Nanobody mutations against a DUF167 domain-containing protein

The binder covers a surface of this DUF167 domain-containing protein where a helix lies beside beta strands, with charged loops around the edge. All structures and outcomes here are computed, so real binding may differ.

Target: MKKTIEVFVKTDQPEFRIEQKEGRTIIFLRAKPENDAANRELVNELRKIYKDVKLLRGFNSKRKTLLIDE

Starting nanobody: EVQLVESGGGVVQPGGSLRLSCVASRIIFSLKAMAWYRQTPGNQRDWLATISRWGNTLYADSVKGRFTVSRDNAKNTVYLQMNSLRPEDTALYYCRDFFTDYWGQGTLVTVSS

The two are predicted to dock like this:
């Protein structure tokens, strides 16, 4: 079953972590805010849990839309 | 509607252990990644651990090596084994599907001498 989720990312952080605040999912990434590096870390970390993860929107934005295949 | 019932919280001294349970109903539990979160008053809920439908695990660095997540799909239950507890682990603990909007009541863990 596939579903779409919205997450907000913060880059250049000391560790990978996740917060839930006021209905938002905030994901802290170690990658620098350069092209693709943050997007790759985000997708790769979530693929450790899910069958597949794709970035649908927000390639250059801190607000990102992901397609999750559970 | 989905229901999530966390239990197993209590008062323990630093260095102690607790095992939390979460029973999920009205979902296809065996198809879901299940996660544990904790919250102190006035703050966001912090992610702690996730277990995939396949048993793969991912942990926040703050609890890695001290906490272990596990699941029993026959009982629709996810567990959190917490060892070497510290005062900063004092919080209300929740489980849920990793990216769902549903929250249970939580179970309170207090680490105090």
């Amino acid at each position: 079953m596939k579903k779409t989720i919205e997450v907000f990312v913060k880059t250049d952080q000391p560790e990978f972590r996740i917060e839930q605040k006021e209905g938002r999912t905030i994901i802290f990434l170690r990658a620098k805010p350069e092209n693709d590096a943050a997007n790759r870390e985000l997708v790769n970390e979530l693929r450790k849990i899910y069958k597949d993860v794709k970035l649908l929107r927000g390639f250059n934005s801190k607000r990102k839309t992901l397609l999750i295949d559970e | 509607e989905v229901q999530l019932v966390e239990s197993g919280g209590g008062v323990v001294q630093p260095g102690g252990s607790l095992r939390l349970s979460c029973v999920a109903s009205r979902i296809i539990f065996s198809l879901k990644a299940m996660a544990w979160y904790r919250q102190t008053p006035g703050n966001q809920r912090d992610w702690l651990a996730t277990i995939s439908r396949w048993g793969n695990t991912l942990y926040a660095d703050s609890v890695k090596g001290r906490f272990t997540v596990s699941r029993d799909n026959a009982k629709n239950t996810v567990y959190l084994q917490m060892n070497s507890l510290r005062p900063e682990d004092t919080a209300l603990y929740y489980c849920r599907d990793f990216f769902t909007d549903y929250w249970g009541q939580g179970t309170l863990v207090t680490v105090s001498s």

Residues are numbered sequentially along each chain, not by an antibody scheme. Each candidate is compared with the reference, the best design up to that point.

1. Q: The binder's L58, in CDR2, rests against target I49. What does L58I do?

A: It is predicted to boost binding greatly, and this candidate becomes the reference. I58 keeps target I49 and adds K48, while binder F98 shifts from target I18 to I5 and T25. Branching nearer the backbone probably fits this part of the helix better.

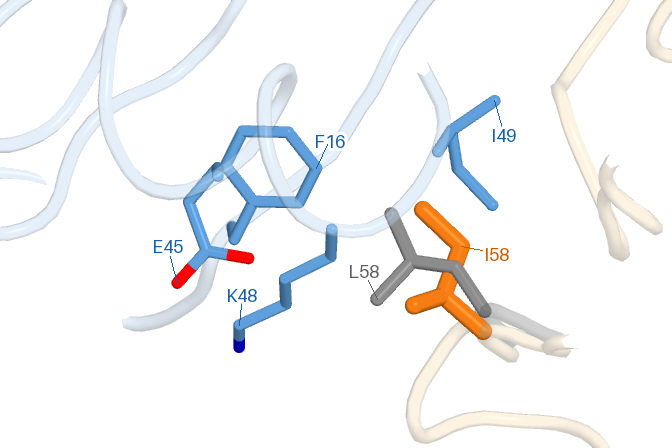
L58I, with the old side chain in gray, the new one in orange and target F16, E45, K48 and I49 in blue. The close-ups each come from a single predicted structure, whose polar contacts are dashed; the text goes by what most predictions agree on, which may be fewer bonds.

2. Q: Binder R96, in CDR3, hydrogen-bonds to target Q20. How does R96N fare?

A: Predicted binding is improved, and N96 joins I58 in the reference. N96 makes no lasting target contact. Binder R45 gains a hydrogen bond to Q20 as binder Y37 lets go of it, and binder D97 and F98 engage target K3 through a salt bridge and a backbone hydrogen bond. Removing the long, positive arginine may let its neighbors settle.

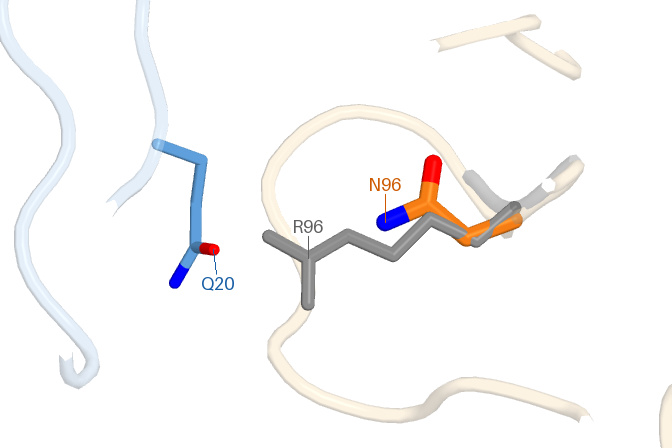
R96N with target Q20.

3. Q: Binder F99, in CDR3, nestles among target I5, T25, I27, L46 and Y50. What follows from F99D?

A: The candidate is expected to be a much weaker binder, and no reliable complex emerges. Aspartate would put a charge in a largely hydrophobic pocket and leave much of it empty.

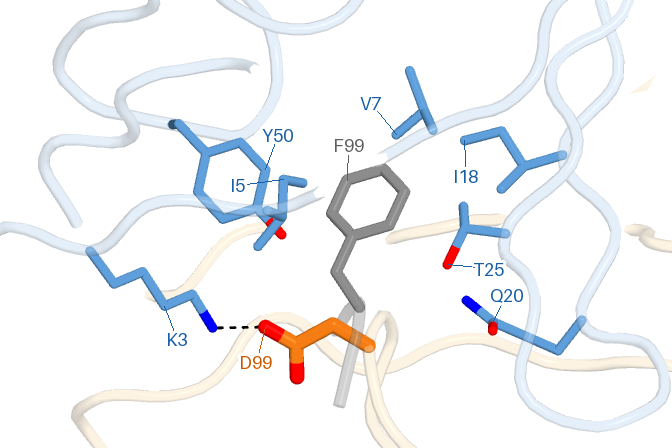
F99D with target I5, T25 and Y50.

4. Q: What about F99R, which replaces the same pocket-filling ring with a long, positive side chain?

A: This is expected to reduce affinity sharply, leaving the binder's placement uncertain. Arginine has the reach, but burying its charged tip among nonpolar groups is probably costly.

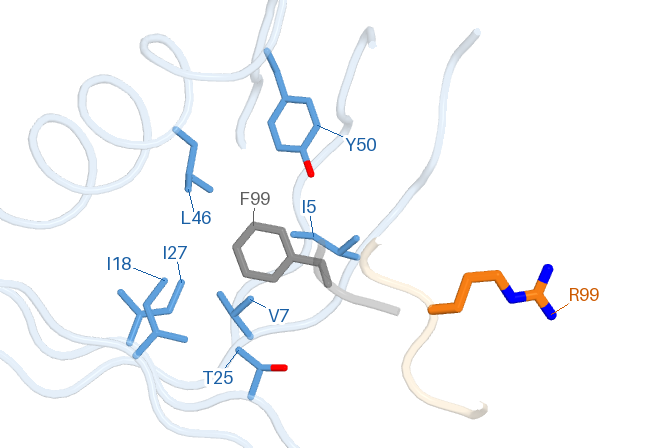
F99R laid onto the reference pose, with target I5, I27, L46 and Y50.

5. Q: F99L swaps that ring for an aliphatic side chain. What is the result?

A: Predicted binding is essentially unchanged, and the reference keeps F99. L99 holds target I5, L46 and Y50 but loses T25 and I27. Binder F98 picks up target L46 and I49, perhaps compensating. The pocket apparently does not require aromaticity.

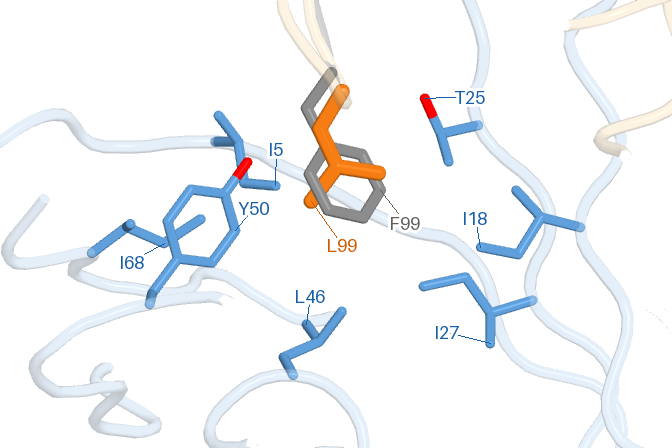
L99 in the F99L candidate, with target I5, I27, L46 and Y50.

6. Q: Binder D101, in CDR3, hydrogen-bonds to target Q20. What does D101T bring?

A: It is predicted to diminish binding, so D101 stays. T101 has no persistent target contact. Binder Y37 now touches Q20, but hydrogen bonds from binder R45 to Q20 and from binder F98's backbone to target Y50 disappear. The carboxylate probably helps organize the polar network here.

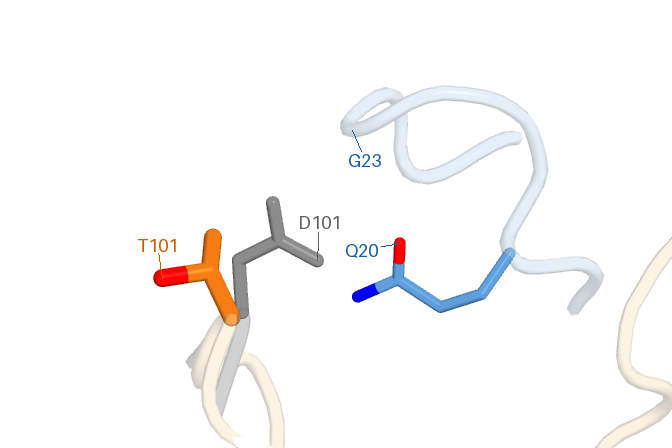
D101T with target Q20 and G23.

7. Q: F99Y adds a hydroxyl to the binder ring that sits among target I5, I27 and L46. What happens?

A: Predicted binding is greatly reduced, with no dependable docking arrangement. The hydroxyl may crowd the pocket or be buried without a good partner.

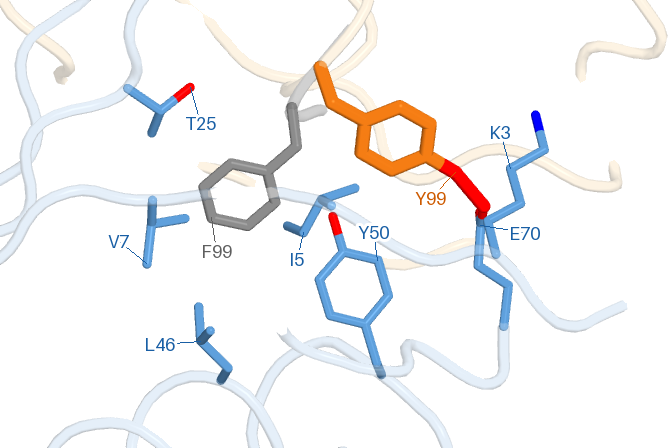
F99Y with target I5, V7, L46 and Y50.

8. Q: Binder A33, in CDR1, lies against target Y50. How does A33F compare?

A: A far weaker binder is expected, and the complex is poorly defined. A methyl group already reaches Y50, so a phenyl ring likely has no room.

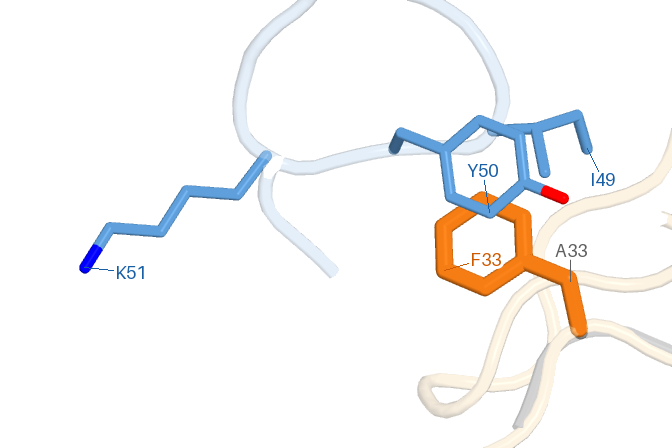
A33F laid onto the reference pose, with target I49, Y50 and K51.

9. Q: Binder I51, in CDR2, only grazes target I49. What is the effect of I51V?

A: Expected affinity stays about level, and the reference retains I51. V51 brushes I49 just as lightly, suggesting that the deleted carbon adds little to the interface.

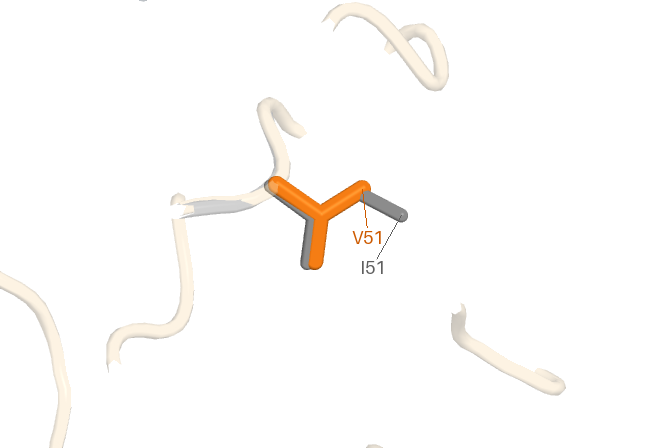
I51V, with no target residue close enough to be drawn.

10. Q: Binder I58 leans on target K48 and I49. What does I58Y change?

A: It is predicted to diminish binding severely, and no trustworthy pose is found. Tyrosine is probably too bulky for a spot where even leucine and isoleucine differ.

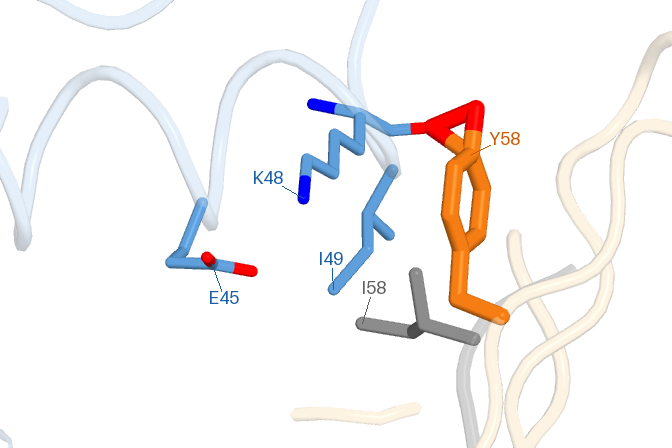
I58Y with target E45, K48 and I49.

11. Q: How does I58P fare at that same contact with target K48 and I49?

A: Predicted binding is much reduced. P58 keeps I49 but loses K48. Although binder N56 gains a hydrogen bond to K48's backbone, binder A33 leaves target Y50 and binder D97 loses its salt bridge to target K3. Proline's short ring and constrained backbone may shift the whole fit.

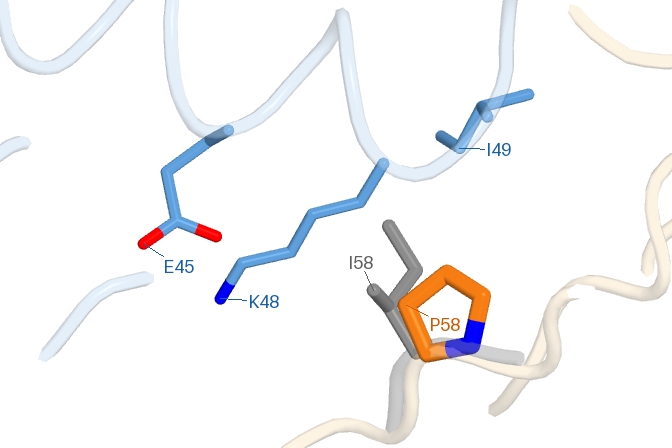
I58P with target E45, K48 and I49.

12. Q: Binder S52, in CDR2, sits against target I49. What comes of S52L?

A: Affinity is expected to drop steeply, and the binder cannot be placed with confidence. Leucine suits isoleucine chemically, but the gap may admit only a small side chain.

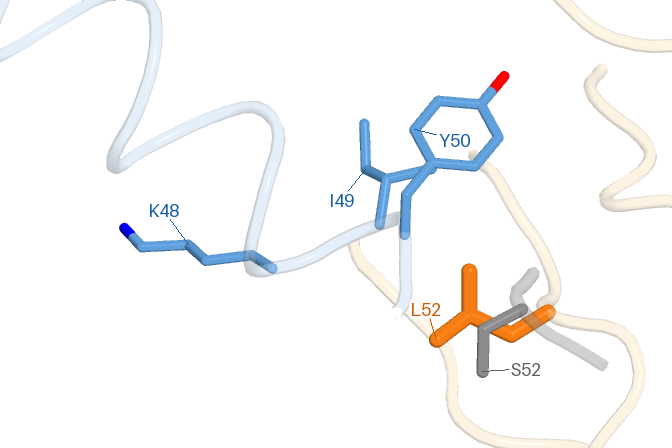
S52L with target K48, I49 and Y50.

13. Q: Binder K32, in CDR1, forms a salt bridge with target E70. What does K32E do?

A: This candidate is expected to be a much weaker binder, without a well-defined complex. Attraction probably turns into repulsion, especially with binder D97 already near E70.

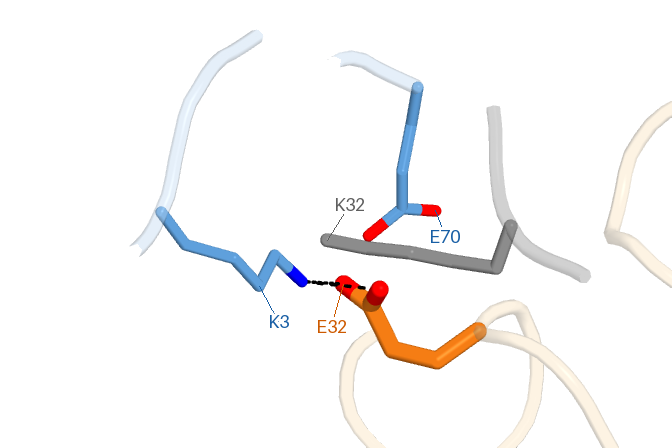
K32E with target K3 and E70.

14. Q: I58D replaces the binder's hydrocarbon contact with target K48 and I49 by a carboxylate. How does it compare?

A: Predicted binding is sharply reduced, and the docking is uncertain. Any attraction to K48 seemingly cannot repay the lost nonpolar contact, and nearby target E45 may repel the aspartate.

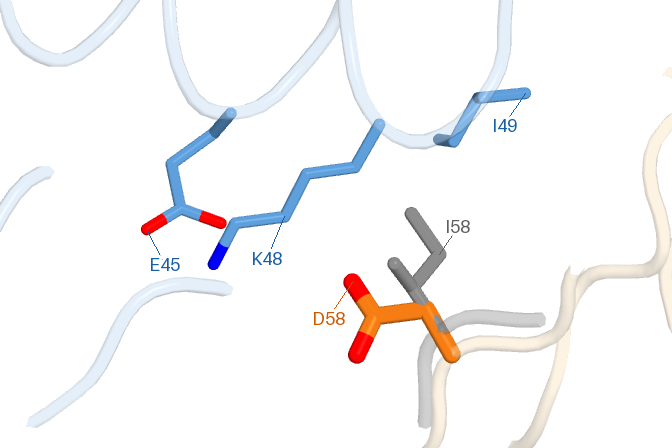
I58D with target E45, K48 and I49.

15. Q: Binder F98, in CDR3, contacts target I18 and Y50, and its backbone hydrogen-bonds to target K3 and Y50. What follows from F98H?

A: The mutation is expected to reduce affinity greatly. H98 keeps the backbone bond to K3 and both touches and hydrogen-bonds to Y50, but it loses I18. Binder D97's salt bridge to K3 also goes. A smaller, polar ring likely covers this hydrophobic patch poorly.

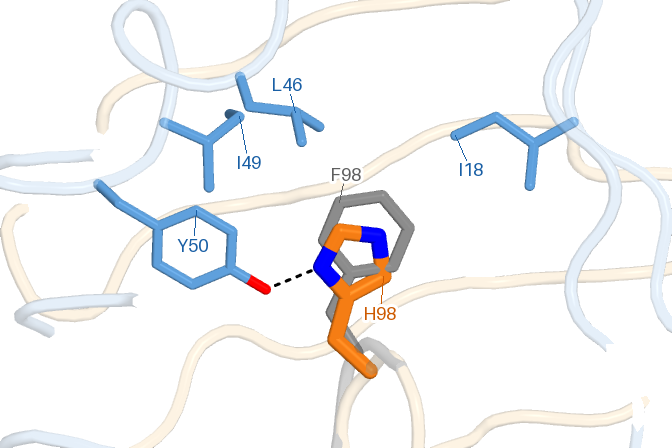
F98H with target I18, L46, I49 and Y50.

16. Q: F99N puts a neutral amide where the binder's ring meets target I5, I27 and L46. What is the result?

A: It is predicted to diminish binding heavily, with no credible complex. Asparagine resembles leucine in shape, so its polarity is the likely problem.

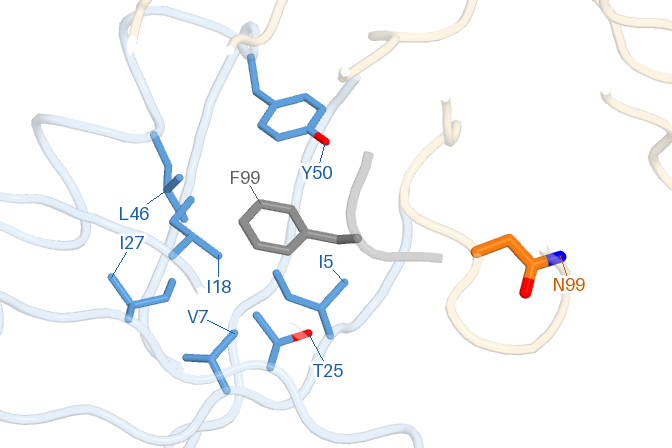
F99N laid onto the reference pose, with target I5, I27, L46 and Y50.

17. Q: F99W enlarges the binder ring in that pocket. What happens?

A: Predicted binding is far weaker. W99 touches target I5, T25, Y50 and now V7, and hydrogen-bonds to Y50, but loses I27 and L46. Binder D97's salt bridge to target K3 breaks too. The indole seems too large to sit as phenylalanine does.

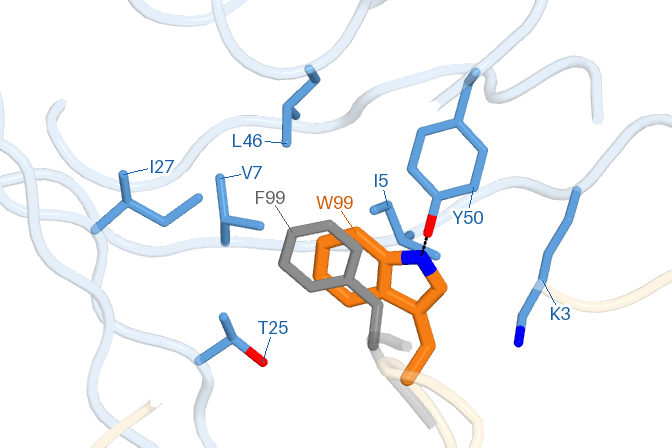
F99W with target I5, V7, T25 and Y50.

18. Q: Binder T100, in CDR3, makes only glancing contact with target K3. What does T100S do?

A: Predicted binding is practically unchanged, and the reference keeps T100. S100 has no consistent target contact, suggesting that the methyl matters little. Binder D101 also loses its hydrogen bond to target Q20, so that bond alone may not explain the cost of D101T.

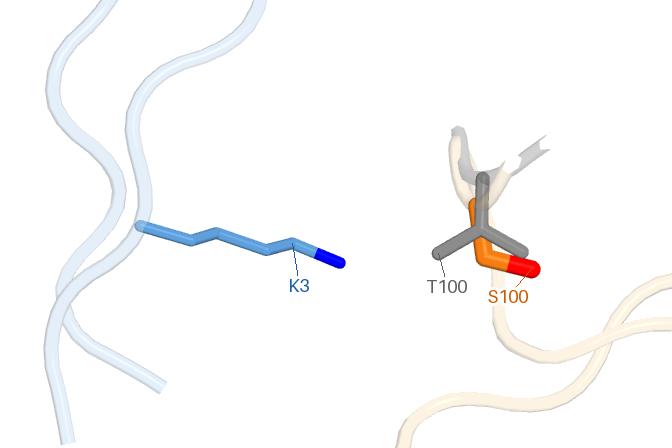
T100S with target K3.

19. Q: F99T sets a short, branched side chain in the binder ring's place among target I5, T25, I27, L46 and Y50. How does it fare?

A: A much weaker binder is expected, and its position on the target is unresolved. Threonine is probably too small and too polar for the pocket.

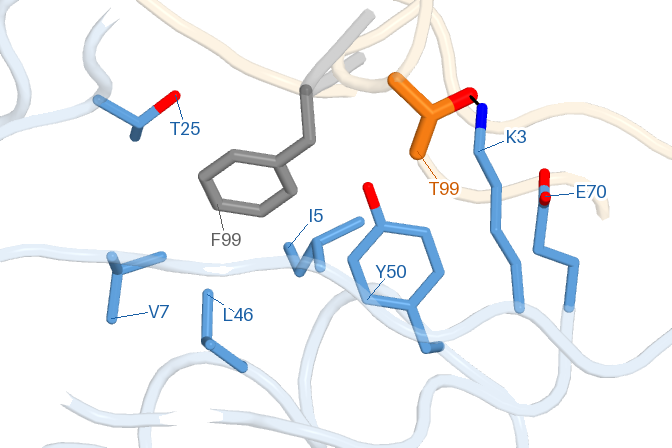
F99T with target I5, T25, L46 and Y50.

The best design carries L58I and R96N. It has a confidently modelled interface and is expected to be a much stronger binder than the starting nanobody.

Final design: EVQLVESGGGVVQPGGSLRLSCVASRIIFSLKAMAWYRQTPGNQRDWLATISRWGNTIYADSVKGRFTVSRDNAKNTVYLQMNSLRPEDTALYYCNDFFTDYWGQGTLVTVSS

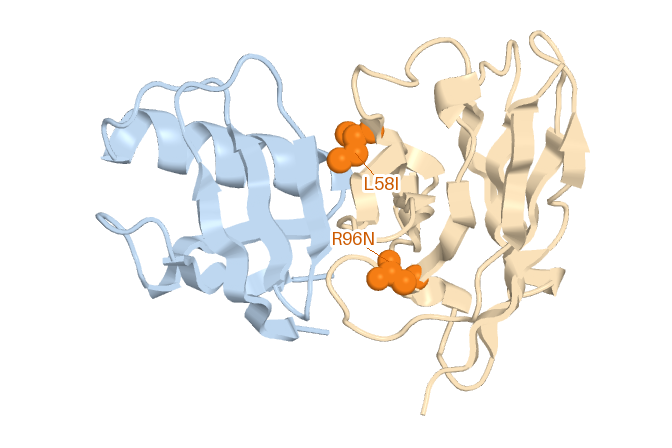
The final complex, with the target in pale blue, the binder in pale orange and the side chains that differ from the start as orange spheres.

The predictions favor closely fitting nonpolar side chains at the center of this interface. The target pocket of I5, T25, I27, L46 and Y50 takes phenylalanine or leucine at binder position 99, while charged, polar and larger replacements fare badly. Phenylalanine is preferred to histidine at binder position 98, against target I18 and Y50. On the helix, target K48 and I49 favor isoleucine at binder position 58 over leucine, tyrosine, proline or aspartate. Binder positions 33 and 52, facing target Y50 and I49, appear to need small residues.

Around that center, the predictions favor lysine at binder position 32 opposite target E70, and asparagine at 96 and aspartate at 101 near target Q20. Binder positions 51 and 100 tolerate a small trim. Binder R45 and W47 make backbone hydrogen bonds with target Q20 and I18, though neither is tested by mutation. The things to avoid are polarity in the pocket, bulk at the tight contacts and a negative charge in place of binder K32.